# Shaping a minibinder for a putative quinol monooxygenase

The target, a putative quinol monooxygenase from Bacillaceae: MGPVIITAVLKAKQGNEQKLYEELIKVASASQQEEGCTQYRLHQSIEDGGLFVLYESYRDEESLQLHIDSPHYKGYRETIQHLIETREVHKLGQII

The starting binder, 64 residues long: MSEEEEEREFERFLARQFILNYAARIEYLGLSEEEAVREVLEDILREREDYMEYFRRRRALRNR

Predicted complex (target, then binder):
């Protein structure tokens, strides 16, 4: 089975841009240490400082599930639920 | 694996988590060393059981 790709688009509520950035740094740093997480890239929109995009790659579904169940992911999700206006997540299979 | 081996492996796992999370706070968030130590240590101590469960699942995945 090929890698599992996650693309997440997060928009901070007005005034929460810095708080969201800080939480994203924390979860990104922890996620990059997961053996099954082969890429974890955090991006900030050049034109909208409150818009962030995550690109994530996991070796397999089990590795993704371990990420979802991790303390760093659970903590991050609890904290950001009140910081974000929208969250759009896509789970993708790699074609090429 | 004996309880003693598991505890030693878990302690190594926690030490690595501490170092990496501490470094990220220094490098990306501009915290002082004292602030970064305090934040990361508090997180790990507060969530120790969750970290043990995560460690065990991570180890089980590796050993498949």

The site is largely helical. Binder helix 1 faces the target stretch from Tyr21 to Gln33, while helix 2 faces target Glu35 and the stretch from Glu62 to His72. All structures and binding effects here are computed, not measured.

Each candidate is compared with the parent sequence, meaning the best design so far. Residues belong to the binder unless introduced as the target's.

## Around target Gln33

Q: Arg16 hydrogen-bonds to target Gln33, and Leu20 rests against it. Imagine a candidate with p.Arg16Lys and p.Leu20Ala. How would its affinity compare?

A: Predicted affinity is higher, and both swaps enter the parent sequence. Lys16 only grazes target Gln33, while Ala20 keeps its contact. Gln17 now meets target Ala30 and Gln33, hydrogen-bonding to the former's backbone. Less bulk may let the helix settle, though neither swap is isolated.

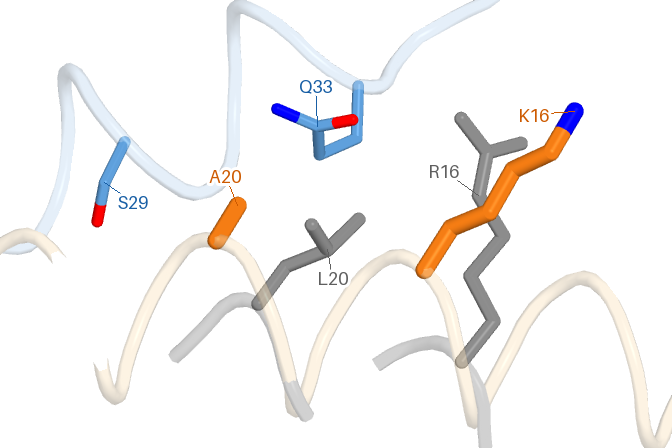
The swaps p.Arg16Lys and p.Leu20Ala near target Ser29 and Gln33, with old side chains gray, new ones orange and target residues blue. Each close-up shows one of several predicted models, with close polar atoms joined by dashes; the text goes by what most predictions agree on, which may be fewer bonds.

Q: Lys16 hardly reaches target Gln33. Is the reversal p.Lys16Arg a gain or a loss?

A: Seemingly neither; the prediction is a wash, and Lys16 stays. Arginine also just brushes target Gln33, suggesting this position contributes little. Elsewhere, Arg64 gains a salt bridge to target Glu62.

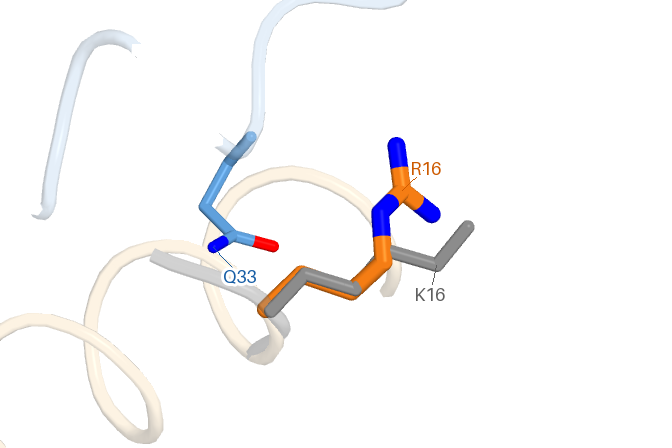
The swap p.Lys16Arg beside target Gln33.

## Around target Leu66 and Glu35

Q: Tyr54 lies against target Leu66, Ser70 and Pro71. Would p.Tyr54Trp leave binding unaffected?

A: No, predicted binding rises, and Trp54 is carried forward. It keeps those contacts, adds target Glu34 and Asp69, and hydrogen-bonds to the backbone of target Leu66. The larger indole ring probably fills this space better while offering its NH as a donor.

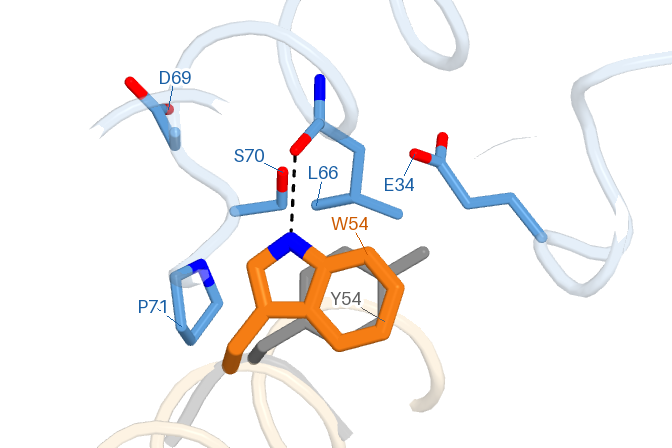
The swap p.Tyr54Trp among target Glu34, Leu66, Asp69, Ser70 and Pro71.

Q: Asn21 hydrogen-bonds to target Ser29 and the backbone of target Ala30. Arg58 touches target Leu66 and, like Arg62, forms a salt bridge with target Glu35. Do p.Asn21Thr, p.Arg58Tyr and p.Arg62Asp together favour or disfavour binding?

A: They strongly disfavour predicted binding and are dropped. No reliable bound arrangement emerges, so new contacts are unknown. Removing both positive partners of target Glu35 and adding an acid nearby is a plausible cause.

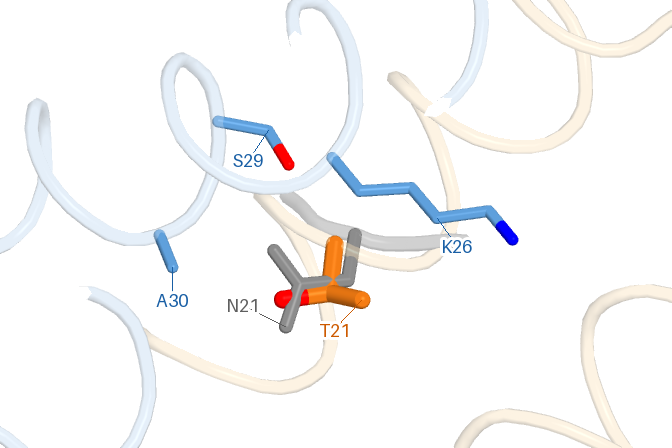
The swap p.Asn21Thr, overlaid on the parent's pose, near target Lys26, Ser29 and Ala30.

Q: Leu61 contacts target Leu66. Does p.Leu61Ala give better affinity?

A: No, modelled affinity is about equal, and the parent sequence stands. Ala61 touches target Glu62 instead, so leucine's bulk appears dispensable.

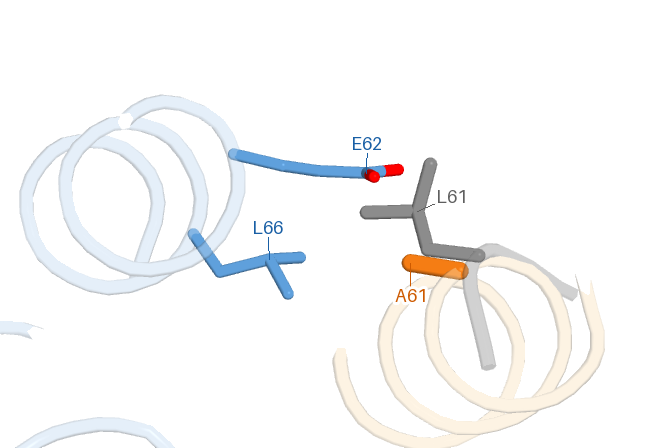
The swap p.Leu61Ala near target Glu62 and Leu66.

## Across both binder helices

Q: Lys16 grazes target Gln33. Tyr28 touches target Ile25 and makes a backbone hydrogen bond with target Tyr21, while Leu29 covers target Tyr21, Glu22, Ile25 and Lys26. How would affinity compare with p.Lys16Gln, p.Tyr28His and p.Leu29Glu?

A: Predicted affinity is far lower, and the candidate is discarded. Gln16 and His28 preserve their positions' contacts, but Glu29 retains only target Glu22, and Gln17 and Asn21 lose their hydrogen bonds. An acid probably suits this partly greasy patch poorly, especially beside another glutamate.

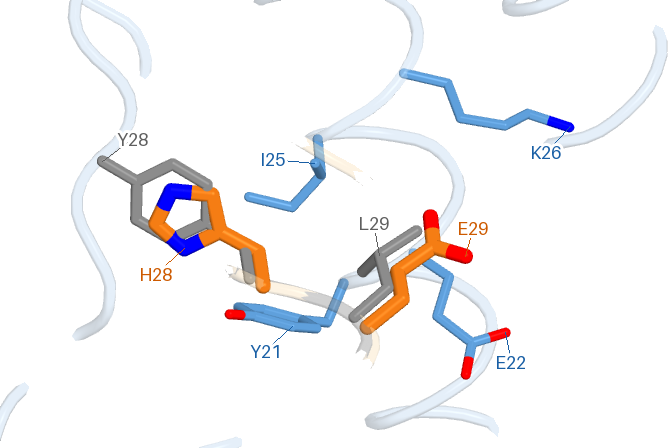
The swaps p.Tyr28His and p.Leu29Glu against target Tyr21, Glu22, Ile25 and Lys26.

Q: Asn21 hydrogen-bonds to target Ser29 and Ala30, and Arg57 forms a salt bridge with target Asp69. Is p.Asn21Ala with p.Arg57Lys a gain or a loss?

A: Neither, by prediction, so the parent sequence remains. Ala21 merely skims target Ser29, as Lys57 does target Leu66. The lost polar bonds may be worth little because water competes for them.

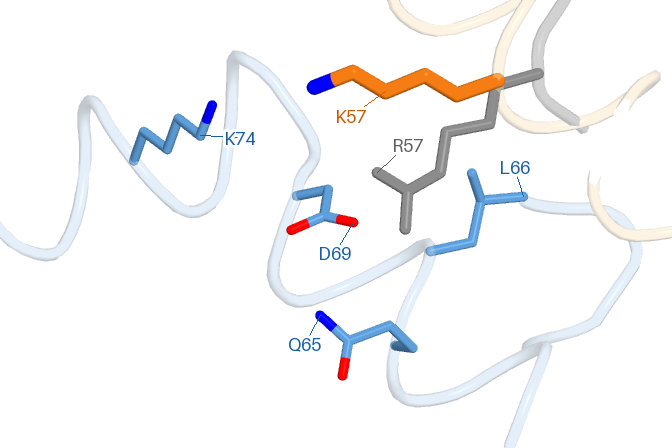
The swap p.Arg57Lys near target Gln65, Leu66, Asp69 and Lys74.

Q: Arg12 has no lasting target contact, Asn21 bonds to target Ser29 and Ala30, and Asp50 touches target Pro71. Would p.Arg12Glu, p.Asn21Gln and p.Asp50Glu leave binding unaffected?

A: Yes, computed binding is essentially unaffected, and none is kept. Glu12 finds no stable partner, Gln21 brushes target Ser29 and Ala30, and Glu50 still meets target Pro71. Again, Asn21's hydrogen bonds look optional.

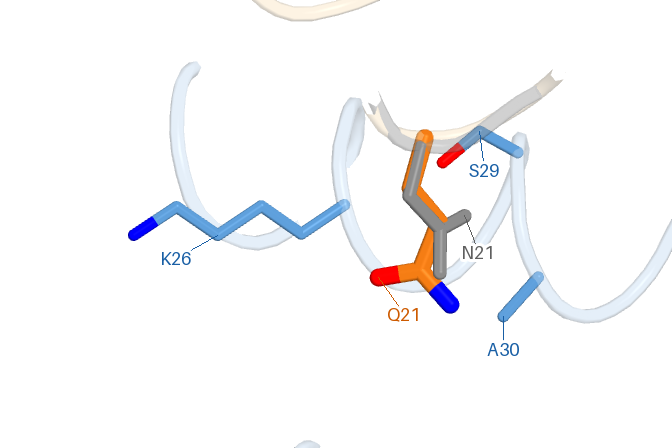
The swap p.Asn21Gln beside target Lys26, Ser29 and Ala30.

Q: Arg58 pairs with target Glu35 and leans on target Leu66. Does p.Arg58Val favour or disfavour binding?

A: It is predicted to do neither, leaving the parent sequence unchanged. Val58 loses the salt bridge but keeps target Leu66. Arg62 may be partner enough for target Glu35.

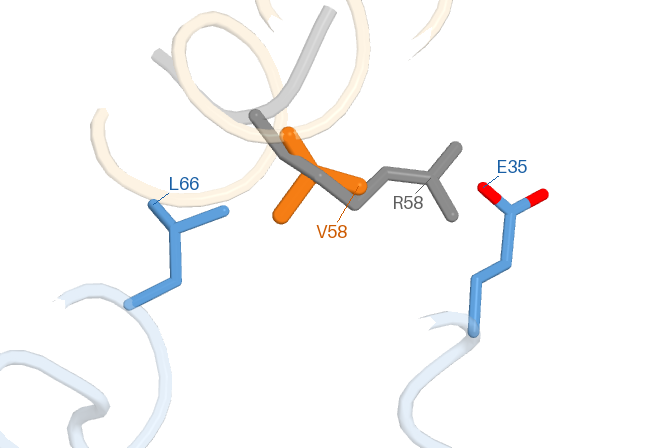
The swap p.Arg58Val near target Glu35 and Leu66.

Q: Gln17 touches target Ala30 and Gln33, bonding to the former's backbone. Arg58 pairs with target Glu35 and, like Leu61, contacts target Leu66. Do p.Gln17Phe, p.Arg58Val and p.Leu61Ala give better affinity?

A: Yes, predicted affinity is better, and all three join the parent sequence. Phe17 gives up the hydrogen bond but spans target Ala30, Gln33, Glu34 and His72, and Trp54 also reaches that histidine. Val58 meets target Leu66, and Ala61 target Glu62. Those two swaps are each neutral alone, so the ring bridging both target stretches is the likeliest contributor, though it is not tested separately.

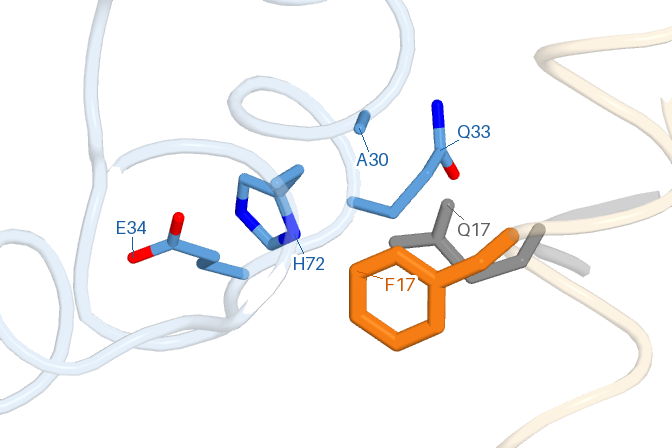
The swap p.Gln17Phe among target Ala30, Gln33, Glu34 and His72.

## The edges, near target Glu62 and Lys26

Q: Arg64, in the binder's tail, forms a salt bridge with target Glu62. Imagine only p.Arg64Lys. How would affinity compare?

A: Expected affinity is comparable, and Arg64 stays. Lysine makes the same bridge, so either positive side chain seems to serve.

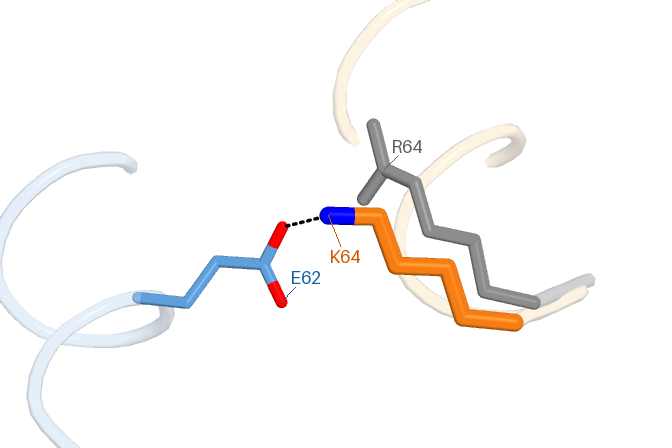
The swap p.Arg64Lys beside target Glu62.

Q: Tyr28 contacts target Tyr21 and Ile25, while Leu29 covers both, plus target Glu22 and Lys26. Is p.Tyr28Trp with p.Leu29His a gain or a loss?

A: A predicted loss, so neither is kept. Both positions lose target Tyr21, and Asn21 loses its bond to target Ser29. His29 gains a hydrogen bond to the backbone of target Glu22, which apparently cannot offset a poorer fit.

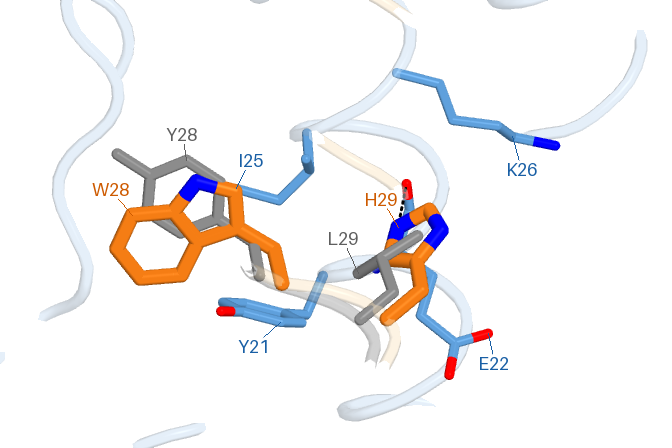
The swaps p.Tyr28Trp and p.Leu29His against target Tyr21, Glu22, Ile25 and Lys26.

Q: Leu29 covers that same patch, Asp50 touches target Pro71, and Ala61 meets target Glu62. Would p.Leu29Met, p.Asp50Ser and p.Ala61Val leave binding unaffected?

A: Yes, modelled binding is essentially unchanged, and the parent sequence holds. Met29 keeps target Glu22, Ile25 and Lys26, Ser50 keeps target Pro71, and Val61 adds target Leu66. Hydrophobic character at position 29 may matter more than reaching target Tyr21.

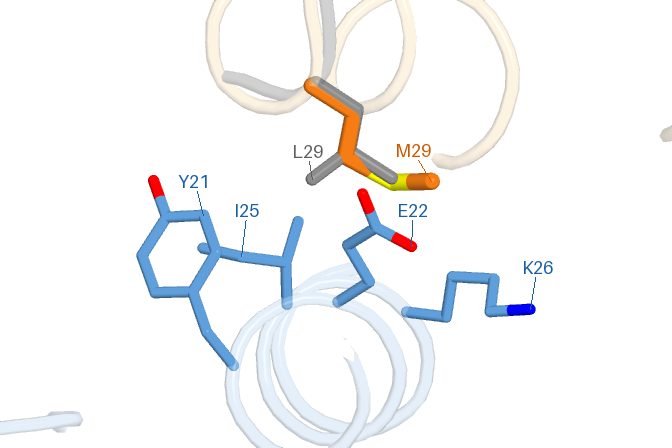
The swap p.Leu29Met near target Tyr21, Glu22, Ile25 and Lys26.

## Around target Pro71

Q: Arg25 lies against target Lys26 despite their like charges. Arg57 touches target Leu66 and pairs with target Asp69. Do p.Arg25Asp and p.Arg57Trp favour or disfavour binding?

A: They heavily disfavour computed binding and are dropped. Asp25 makes no lasting contact, Leu29 loses target Lys26, and Trp57 lies on target Asp69, Ser70 and Pro71 without a salt bridge. Aspartate may be too short to replace arginine's packing, or tryptophan may shift the binder; the effects cannot be separated.

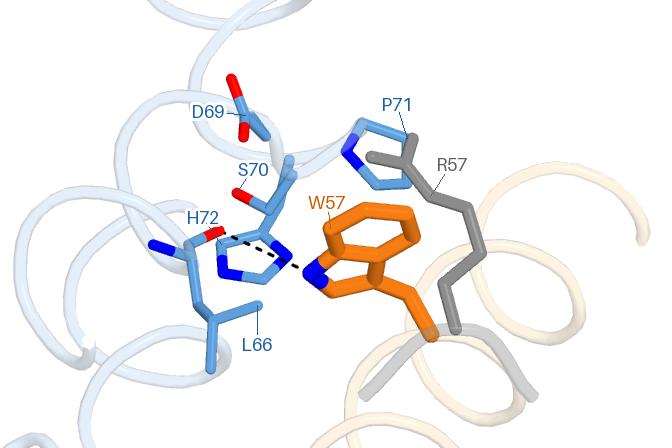
The swap p.Arg57Trp, with the parent overlaid on the new pose, near target Leu66, Asp69, Ser70, Pro71 and His72.

Q: Asn21 bonds to target Ser29. Trp54 nestles among target Glu34, Ser70, Pro71 and His72 and bonds to the backbone of target Leu66. Do p.Asn21His and p.Trp54Leu give better affinity?

A: No, predicted affinity is far poorer, and the parent sequence stands. His21 touches target Lys26 and Ala30, while Leu54 reaches only target Leu66 and Ser70. Losing the indole is the likelier cause, since position 21 tolerates some changes, but histidine may contribute.

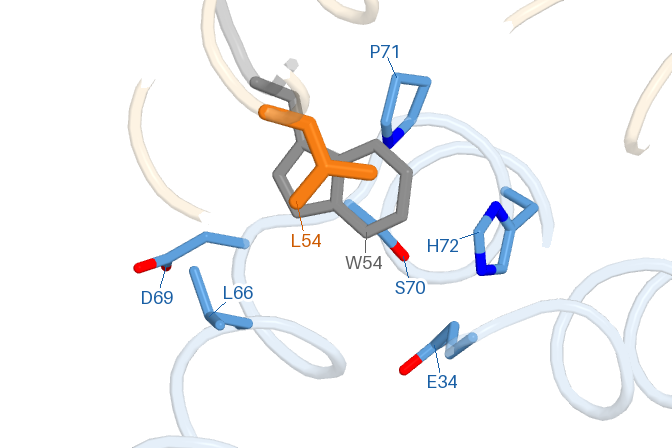
The swap p.Trp54Leu among target Glu34, Leu66, Ser70, Pro71 and His72.

Q: With Trp54 making those same contacts, imagine p.Trp54Lys alone. How would affinity compare?

A: Computed affinity is far lower, so Trp54 remains. The candidate has no dependable placement on the target. A flexible, charged chain presumably cannot replace the ring's broad packing surface.

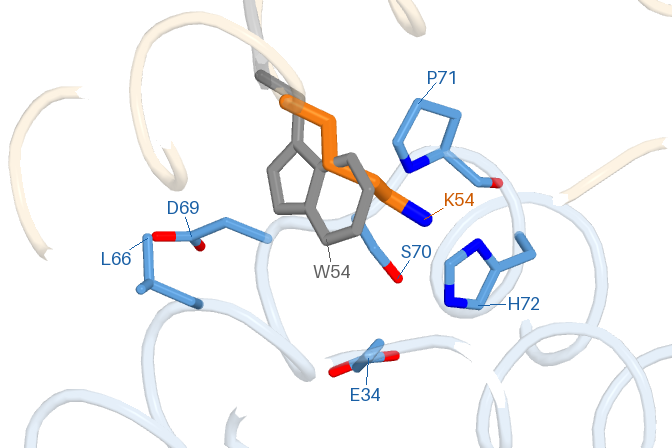
The swap p.Trp54Lys, overlaid on the parent's pose, near target Glu34, Leu66, Ser70, Pro71 and His72.

## The whole interface

The best design carries p.Arg16Lys, p.Gln17Phe, p.Leu20Ala, p.Tyr54Trp, p.Arg58Val and p.Leu61Ala. Its interface is confidently modelled, and its predicted binding is far better than the starting binder's.

Its sequence: MSEEEEEREFERFLAKFFIANYAARIEYLGLSEEEAVREVLEDILREREDYMEWFRRVRAARNR

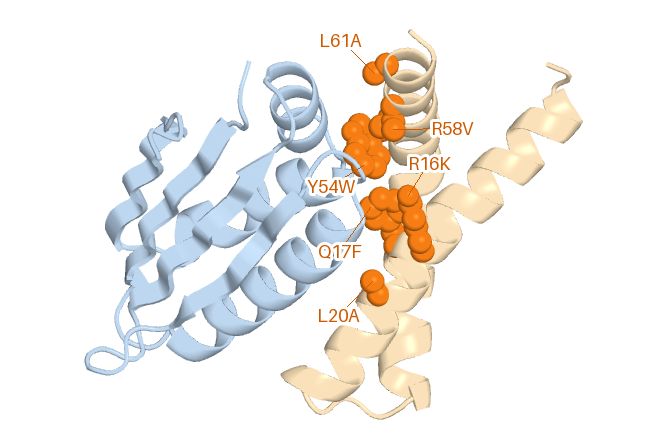
The final complex, with the target pale blue, the binder pale orange and side chains that differ from the start as orange spheres.

The predictions favour aromatic rings that span both target stretches near target Glu34 and His72: tryptophan at binder position 54, most clearly, and probably phenylalanine at 17. They also favour leucine or methionine at 29, beside Tyr28, to cover target Ile25. Small side chains suffice at 20, 58 and 61, and positions 16, 50 and 64 accept some variation.

The clearest thing to avoid is lysine at 54. Candidates with several swaps also warn against leucine there, polar residues at 29, aspartate at 25 combined with tryptophan at 57, and removing both positive charges beside target Glu35. Overall, predicted binding seems to depend more on broad, well-fitted packing than on any single hydrogen bond or salt bridge.